The target is the flagellar protein FliT from Pseudidiomarina.

Target sequence: MSYQALLEHSNKMLDSVRNGDWDTLIETEVEYVREVERLSYAESGVELSDEQKLQKMTLLHTIMDQDREIRERLIERRAKLEETLLSMQKKQQLEHSYRN

Starting nanobody, numbered sequentially rather than by an antibody scheme: QVQLVESGGGLVQAGGSLRLSCTASGRTSSILTMAWFRQAPGKEREFLATVWLPSGSIYYMDSVKGRFTISRDKGKNTVYLQMDSLKPEDTAVYYCTALLREDLDEKYWGQGTQVTVSS

Folding the sequences together gives this model.
């Protein structure tokens, strides 16, 4: 049982957000959720070795930190889109007033 | 690649103290966590304590909680293990390990440092 695939999905989600690749982010999130479900099932009734405990703790801390950055960048993107929409509405209003 | 070097082991009487150091070199920016393990003769490696480097969050196993303290020097890529109230049962080779962002399944280990606690 390995936690590496989940970390790889989270890393790819973070890279996607940093590069503004929103399509890849959405696709990778689907795979991420599937891997979370697979690990939860695989861990059911299993006692982790000391090395696996360290791997899981490292994964969880890393994912929490990366999810925080992903959320922050998504909020920033939403704010930029809202700002752009407002600017376009102001331009459209100005054009409408000249046409009357 | 990451290289780990432990130091600070030695012979100490029961009730005494030792401070172990582990210094990382190489691709240290990829390190997510550093941890201490030990291995007594004829036993499996035992996890002791870890620090998650980005935030400094620390975790101890119950067997050493209250007696051992992990800390770090963020600027020098060095972690420490302060061991107090040492017992003969603490006699082991102490290992530092690091887990990297790129592959959690590939752990980097130091060569180990011997700690011997005499009664």
């Amino acid at each position: 049982m390995s936690y590496q695939a989940l970390l790889e999905h989270s890393n790819k989600m973070l890279d996607s957000v940093r590069n503004g690749d929103w399509d890849t982010l959405i696709e990778t999130e689907v795979e991420y959720v599937r891997e979370v479900e697979r690990l939860s099932y695989a861990e059911s009734g299993v006692e982790l070795s000391d090395e696996q405990k360290l791997q899981k703790m490292t994964l969880l801390h890393t994912i929490m930190d990366q999810d925080r950055e992903i959320r922050e960048r998504l909020i920033e993107r939403r704010a930029k889109l809202e700002e752009t929409l407002l600017s376009m509405q102001k331009k459209q209003q100005l054009e409408h007033s000249y046409r009357n | 690649q990451v290289q780990l070097v432990e130091s600070g082991g030695g012979l100490v009487q029961a009730g005494g103290s030792l401070r172990l150091s582990c210094t990382a070199s190489g691709r240290t920016s990829s390190i997510l966590t550093m941890a201490w393990f030990r291995q007594a003769p004829g036993k499996e490696r035992e996890f002791l304590a870890t620090v998650w480097l980005p935030s400094g969050s620390i975790y101890y196993m119950d067997s050493v909680k209250g007696r051992f303290t992990i800390s770090r020097d963020k600027g020098k890529n060095t972690v420490y293990l302060q061991m107090d109230s040492l017992k003969p049962e603490d006699t082991a080779v102490y290992y530092c390990t690091a887990l990297l962002r790129e592959d959690l399944d590939e752990k980097y280990w130091g060569q180990g440092t011997q700690v011997t606690v005499s009664s």

All structures and effects on binding described here are computed, not measured.

The first mutant carries E102I and L104W in the nanobody's CDR3 and is predicted to weaken binding greatly. In the starting design, both positions make backbone hydrogen bonds to target Gln4, and the Leu104 side chain rests against target Leu7, Thr58 and Leu59. The mutant cannot be placed reliably on FliT. Tryptophan may be too bulky for the leucine's spot, though the change at 102 could also contribute. The starting sequence remains the working design.

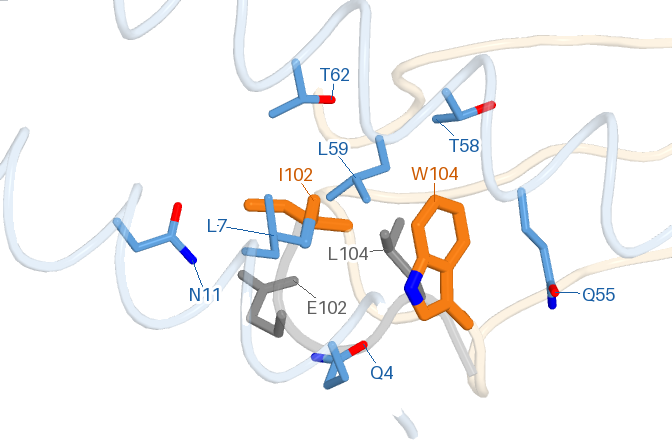
L104W and E102I near target Gln4, Leu7, Thr58 and Leu59, with old side chains gray, new ones orange and target residues blue. These views use one predicted model apiece and draw its polar contacts as dashes; the text goes by what most predictions agree on, which may be fewer bonds.

Combining T33S, T50R and D105G is predicted to weaken binding severely. Binder Thr33 and Thr50 normally touch target Thr58 and Leu54 respectively, while Asp105 hydrogen bonds to target Ser2. No dependable complex emerges for the mutant. A long, charged arginine beside a hydrophobic leucine is one plausible problem, and losing the aspartate's hydrogen bond is another.

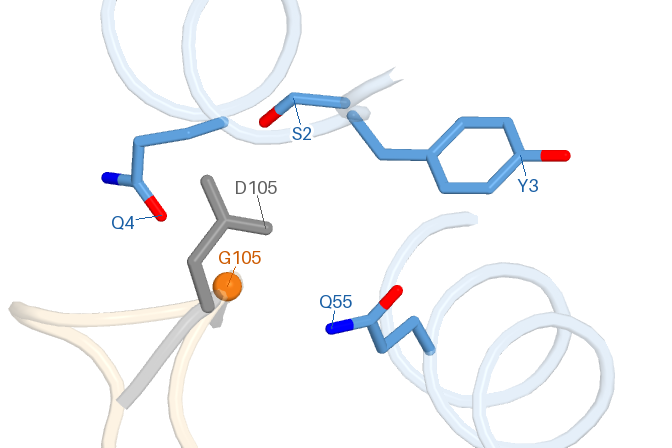
D105G, overlaid on the working design's pose, near target Ser2, Tyr3 and Gln4.

With S57T, R101K and L104A, predicted binding is again much weaker. Binder Ser57 only grazes target His61, but Arg101 hydrogen bonds to target Asn11, and Leu104 covers a largely hydrophobic patch. The new binding mode is uncertain, although alanine is probably too short to replace the leucine's packing.

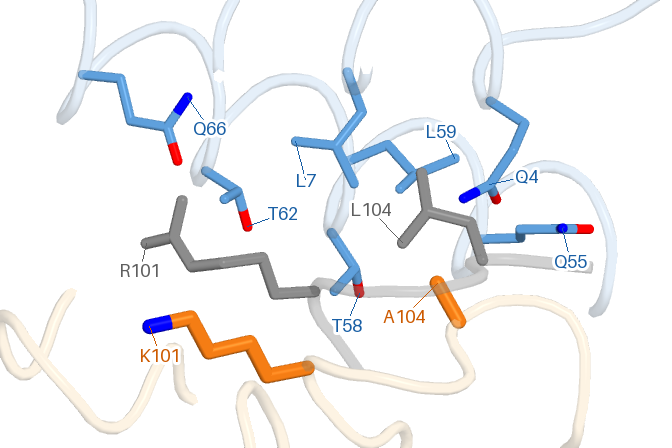
L104A and R101K, with target Gln4, Leu7, Leu59 and Gln66.

The pair Y59R and L104Q is predicted to weaken binding sharply. Binder Tyr59, in CDR2, lies against target Met57, so both mutations put strongly polar groups where the working design meets nonpolar side chains. That mismatch is a reasonable guess at the cause, but there is no trustworthy mutant structure to check it against.

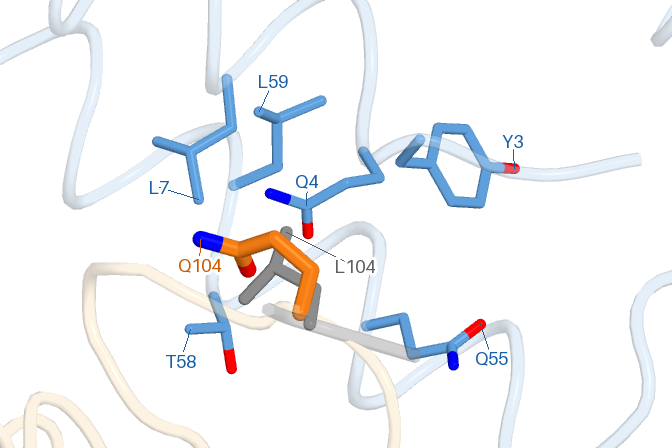
L104Q, superimposed on the working design's pose, beside target Tyr3, Leu7 and Leu59.

A mutant with D103N and L104I is predicted to strengthen binding. Binder residue 103 hardly reaches target Gln4 in either form. Ile104 keeps the backbone hydrogen bonds to target Gln4 and Gln55 and the contacts with Leu7 and Leu59, while trading Thr58 for Tyr3. Binder Asp105 gains hydrogen bonds to target Tyr3 and Gln55, and Leu32 loses touch with target Thr62. Isoleucine's branching may fit this patch better, though the two mutations are not separated. Both enter the working design.

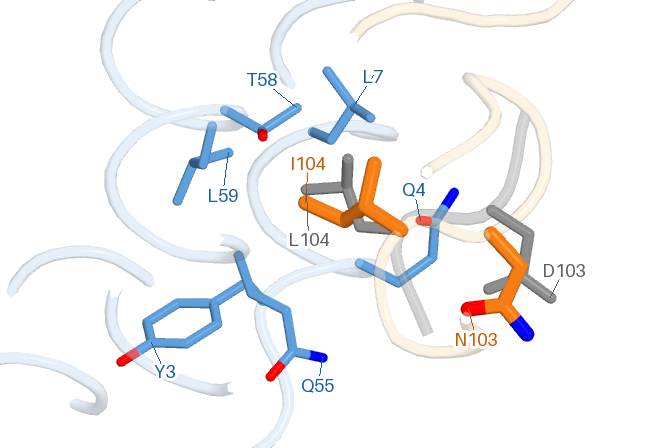
L104I and D103N among target Tyr3, Gln4, Leu7 and Leu59.

Together, T33V, W52F and L99I are predicted to strengthen binding further. Binder Val33 still meets target Thr58, and Ile99 still meets target Leu54, Gln55 and Thr58. In CDR2, Phe52 gives up the tryptophan's hydrogen bond to target Asp65 and its contact with Thr62, settling against Met57, Thr58 and His61. Binder Ile104 adds packing with target Gln4, and Lys107 a hydrogen bond to target Gln55. A closer nonpolar fit along the helix may explain the gain, and all three mutations are carried forward.

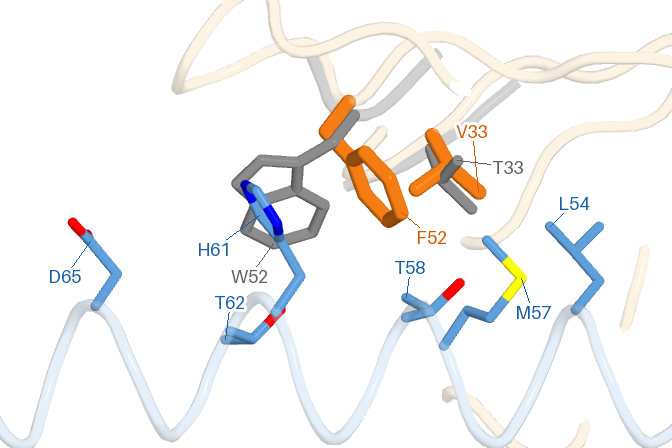
W52F and T33V facing target Leu54, Met57, Thr58 and His61.

Introducing F52L, I99Y and E106V is predicted to weaken binding drastically, and the nanobody no longer finds a convincing placement. Binder Glu106 had only a marginal contact with target Gln55, so suspicion falls more on the others. Leucine removes the flat ring that lay against target His61, and tyrosine may crowd the space Ile99 occupied beside target Leu54 and Thr58.

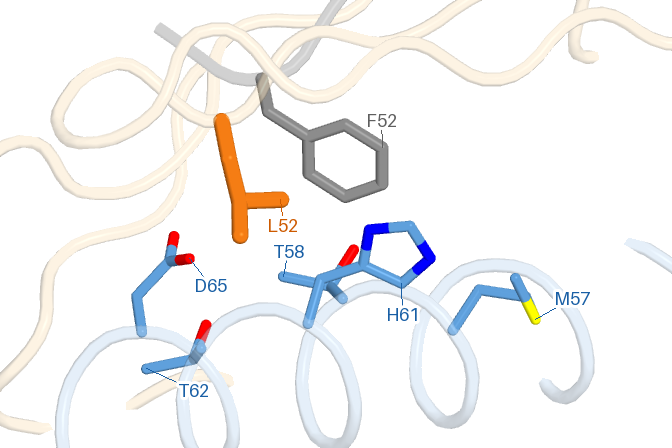
F52L next to target Met57, Thr58 and His61.

The mutations P54A, S57V and E102D leave predicted binding essentially unchanged. Binder position 54 has no lasting contact before or after. Asp102 preserves the hydrogen bond to target Gln4, as is reasonable for a bond made through the backbone. Val57 now leans on target His61, but an added contact does not guarantee a net benefit, and the mutations are not kept.

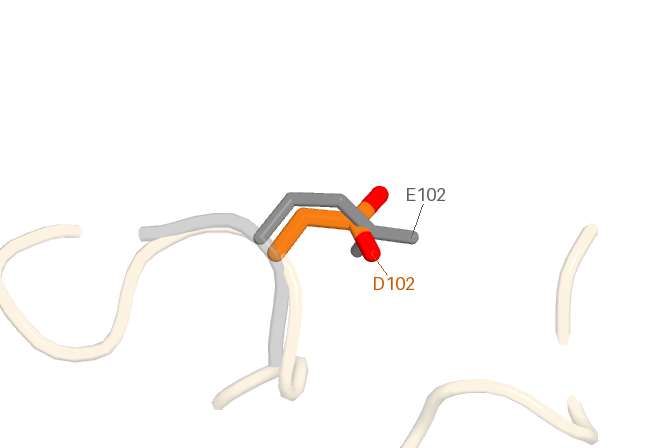
E102D, with no target residue near enough to be drawn.

For F52W, Y59F and N103F, the prediction is much weaker binding. Binder Trp52 recovers its hydrogen bond to target Asp65 but leaves Met57 and Thr58. Phe59 still touches target Met57, and Phe103 only skims target Gln4, leaving a large hydrophobic group with little to cover. The packing lost at 52 may be worth more than the hydrogen bond regained, although any of the three mutations could matter.

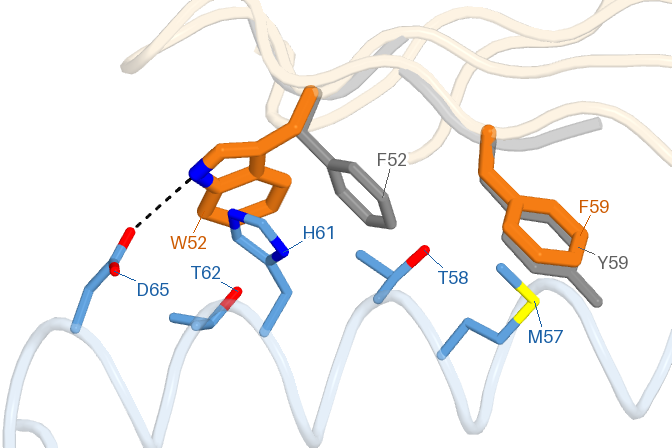
F52W and Y59F alongside target Met57, His61, Thr62 and Asp65.

A mutant bearing S57P, R101G and D105E is predicted to weaken binding greatly. Binder Pro57 gains contact with target His61, and position 101 is peripheral with either residue. Glu105 retains the hydrogen bonds to target Ser2, Tyr3 and Gln4 but no longer sits snugly against Ser2, and binder Ile104 and Lys107 lose their hydrogen bonds to target Gln55. The longer acid or the flexible glycine may unsettle CDR3, while proline could strain CDR2.

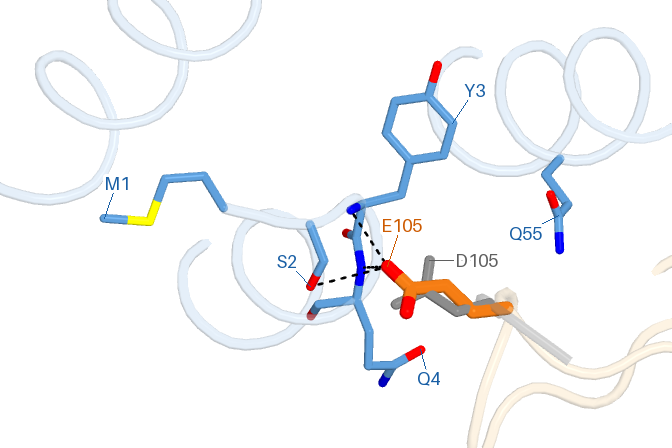
D105E by target Ser2, Tyr3, Gln4 and Gln55.

The combination F52Y, S55D and K107I is predicted to strengthen binding. Binder Tyr52 stays on target His61 and exchanges contacts with Met57 and Thr58 for a hydrogen bond to Thr62. Asp55 hydrogen bonds to target His61, as serine did, but brings a negative charge near target Asp65. Ile107 still touches target Glu51 and Gln55, without lysine's salt bridge and hydrogen bond, and Ile104 loses its backbone bond to that glutamine. These contacts do not readily explain the gain. All three mutations join the working design.

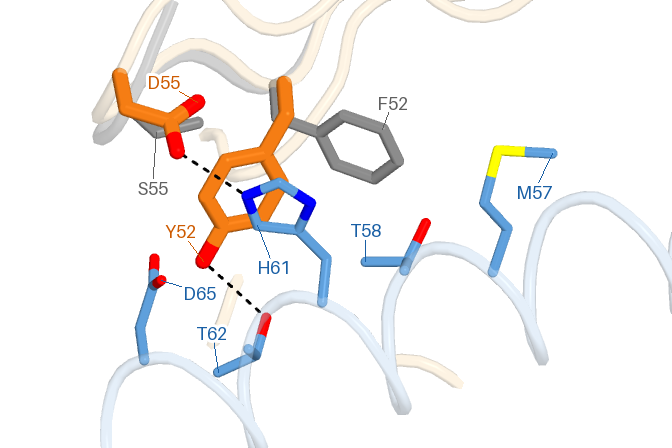
F52Y and S55D opposite target His61, Thr62 and Asp65.

Making Y52F and L53I has no appreciable effect on predicted binding. Binder Phe52 drops the hydrogen bond to target Thr62 and returns to Met57 and Thr58, while position 53 makes no consistent contact. The two rings appear about equally suitable, which suggests that the preceding gain owes more to S55D or K107I than to the tyrosine hydroxyl. The working design keeps Tyr52 and Leu53.

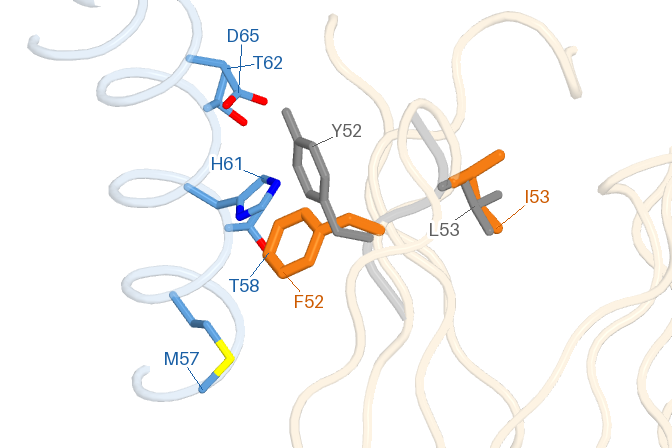
Y52F and L53I, with target Met57, Thr58, His61 and Thr62.

Predicted binding falls steeply with I99F, N103T and I104F. Binder Phe104 reaches more of the target than isoleucine did, adding Gln55 and Thr58. However, Phe99 loses target Thr58, and binder Asp105 loses hydrogen bonds to target Tyr3 and Gln55, despite gaining one to Gln4. Thr103 stays at the margin. The two rings may push the loop out of its favorable arrangement, at a cost that a new bond from binder Arg101 to target Gln66 does not repay.

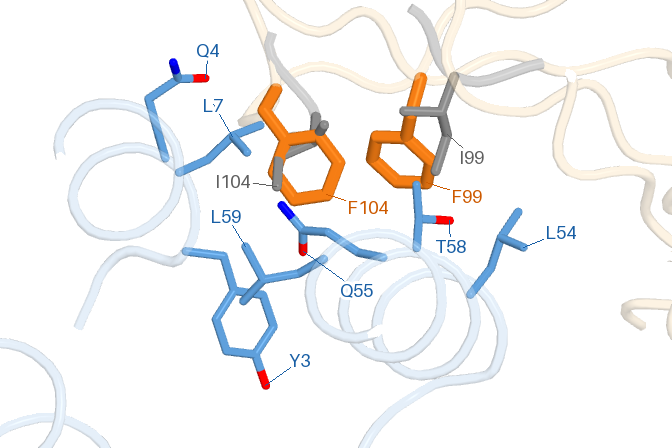
I104F and I99F against target Tyr3, Leu7, Leu54 and Thr58.

The set D55T, Y59N and I104N is predicted to weaken binding severely. Binder Thr55 loses the hydrogen bond to target His61, whereas Asn59 keeps its own bond to that histidine but not the tyrosine's packing against it. Asn104 bonds to the backbone of target Gln55 and abandons Tyr3, Gln4, Leu7 and Leu59. A polar link is probably poor compensation for uncovering that patch.

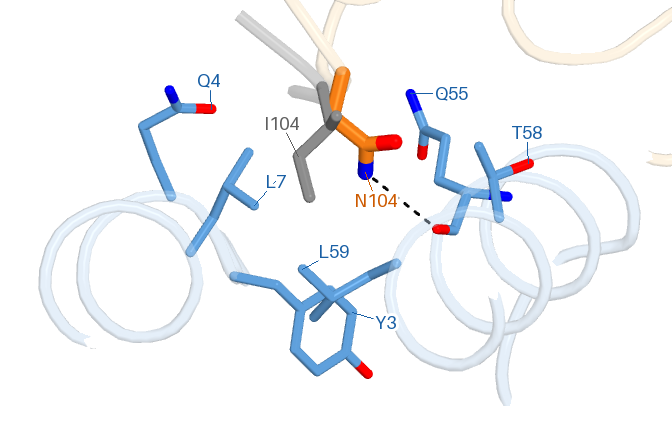
I104N near target Tyr3, Leu7, Gln55 and Leu59.

With D55S, Y59I and D105T, binding is expected to be far weaker. Binder positions 55 and 59 both lose their hydrogen bonds to target His61, although Ser57 picks one up. Thr105 retains only a backbone bond to target Gln55, letting go of Ser2, Tyr3 and Gln4. Aspartate is well suited to capping the exposed backbone amides at the start of a helix, so losing that arrangement likely contributes.

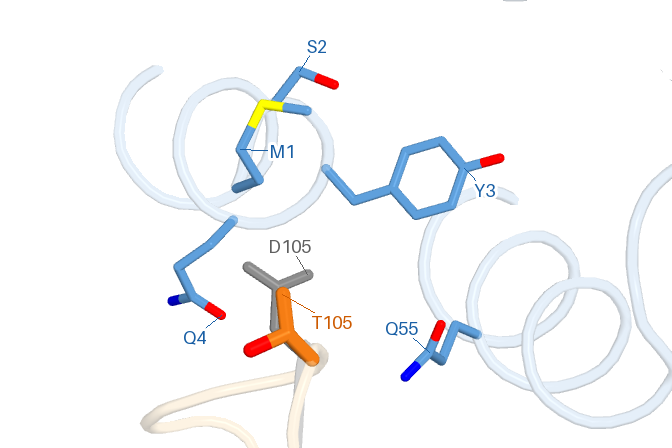
D105T beside target Met1, Ser2, Tyr3 and Gln4.

The mutant Y52L, Y59I and I104Q is predicted to weaken binding by a wide margin. Binder Leu52 touches target His61 but cannot bond to Thr62, and Ile59 holds target Met57 while losing His61. Gln104 keeps only target Leu7. Both CDR2 and CDR3 thus lose contacts, and the damage may be shared between them.

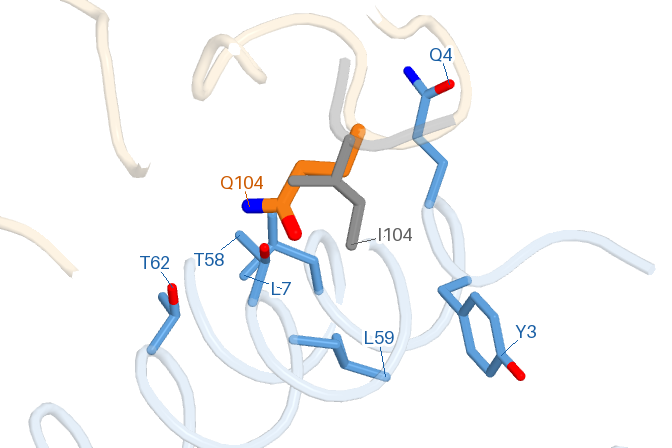
I104Q amid target Tyr3, Gln4, Leu7 and Leu59.

Applying L32T, Y59F and I104T also brings a large predicted loss of binding. In CDR1, Thr32 only brushes target Thr58, where leucine made firm contact. Binder Phe59 lacks the hydroxyl that bonded to target His61. Thr104 is branched like isoleucine but smaller and more polar, and it keeps target Leu59 while losing Tyr3 and Leu7. Branching alone is probably not enough at this position.

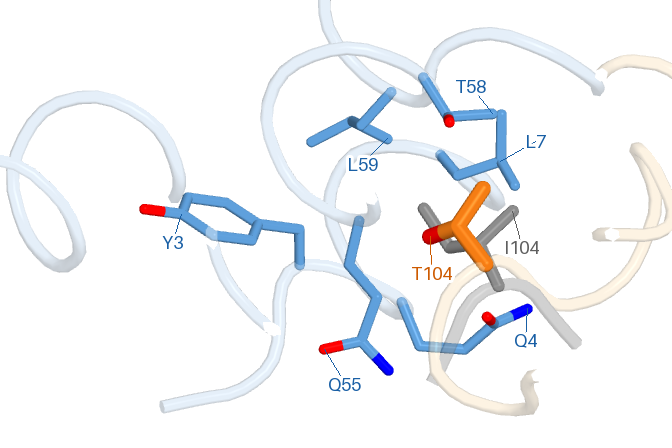
I104T facing target Tyr3, Gln4, Leu7 and Leu59.

Pairing L32S with T97W is predicted to weaken binding sharply. Binder Ser32 largely withdraws from target Thr58. Trp97 replaces a threonine that scarcely reached the target, and now contacts target Leu54 and hydrogen bonds to Glu51. Meanwhile, binder Ala35 loses target Leu54, and framework Phe37 loses target Asp50. The large indole appears to make its contacts by displacing existing ones.

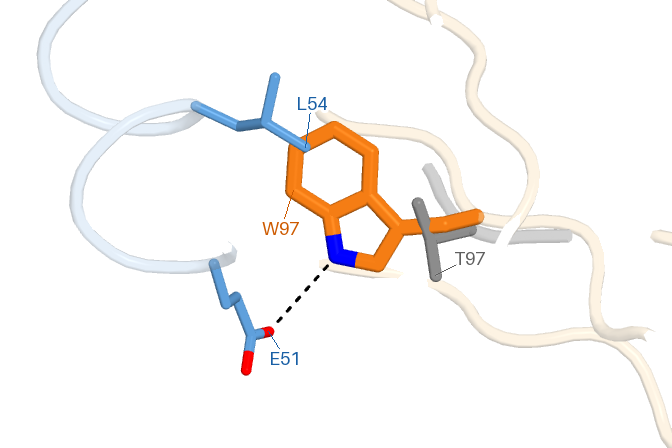
T97W with target Glu51 and Leu54.

The mutations D55S, R101K and N103G are predicted to weaken binding. Binder Ser55 no longer holds target His61. Positions 101 and 103 remain at the edge of the interface, but Glu102 between them loses its backbone hydrogen bond to target Gln4, perhaps because glycine loosens the loop. A new bond from binder Tyr52 to target Asp65 does not seem to offset these losses, and the working design stands.

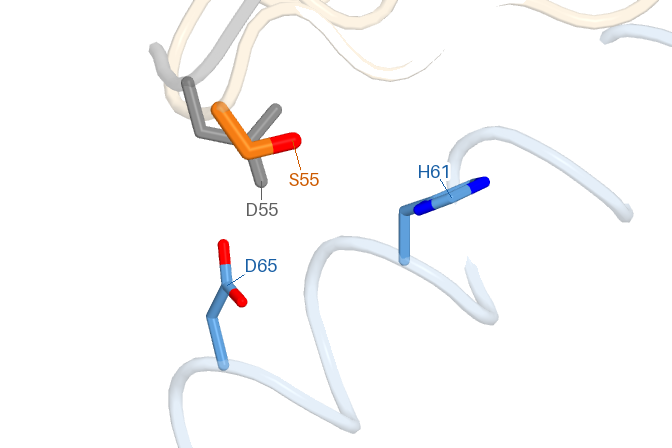
D55S near target His61 and Asp65.

The best design overall carries T33V, W52Y, S55D, L99I, D103N, L104I and K107I, and it is predicted to bind much more strongly than the starting nanobody.

Final sequence: QVQLVESGGGLVQAGGSLRLSCTASGRTSSILVMAWFRQAPGKEREFLATVYLPDGSIYYMDSVKGRFTISRDKGKNTVYLQMDSLKPEDTAVYYCTAILRENIDEIYWGQGTQVTVSS

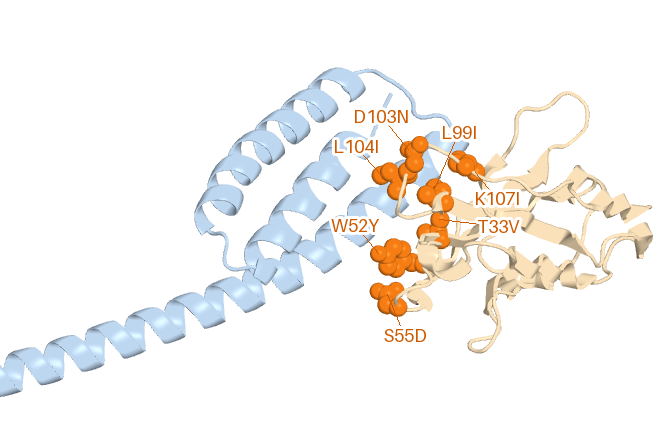
The whole final complex, with the target pale blue, the binder pale orange and side chains that differ from the start as orange spheres.

The predictions favor a binder that covers FliT's helix from Asp50 to Asp65 while also holding its N-terminal end. In CDR3, position 104 favors a medium-sized hydrophobic side chain, with isoleucine resting on target Tyr3, Leu7 and Leu59. Position 105 favors aspartate, which hydrogen bonds to target Ser2 and the backbone just beyond it. Along the helix, compact nonpolar residues at binder positions 33, 35 and 99, together with framework Phe37 and Phe47, cover target Leu54 and Thr58. Binder Ile107 meets target Glu51 without needing a salt bridge. Around target His61, the preferred CDR2 has tyrosine or phenylalanine at 52, aspartate at 55 and tyrosine at 59.

The predictions disfavor mutants with small, polar or aromatic residues at binder position 104, bulky rings at 97 or 99, small polar residues at 32, leucine or tryptophan at 52, or replacements for Tyr59 and Asp105. Because the mutations come in groups, each of these preferences is an inference. Across them, a new contact or hydrogen bond is a poor guide by itself, and has to be weighed against the packing it displaces.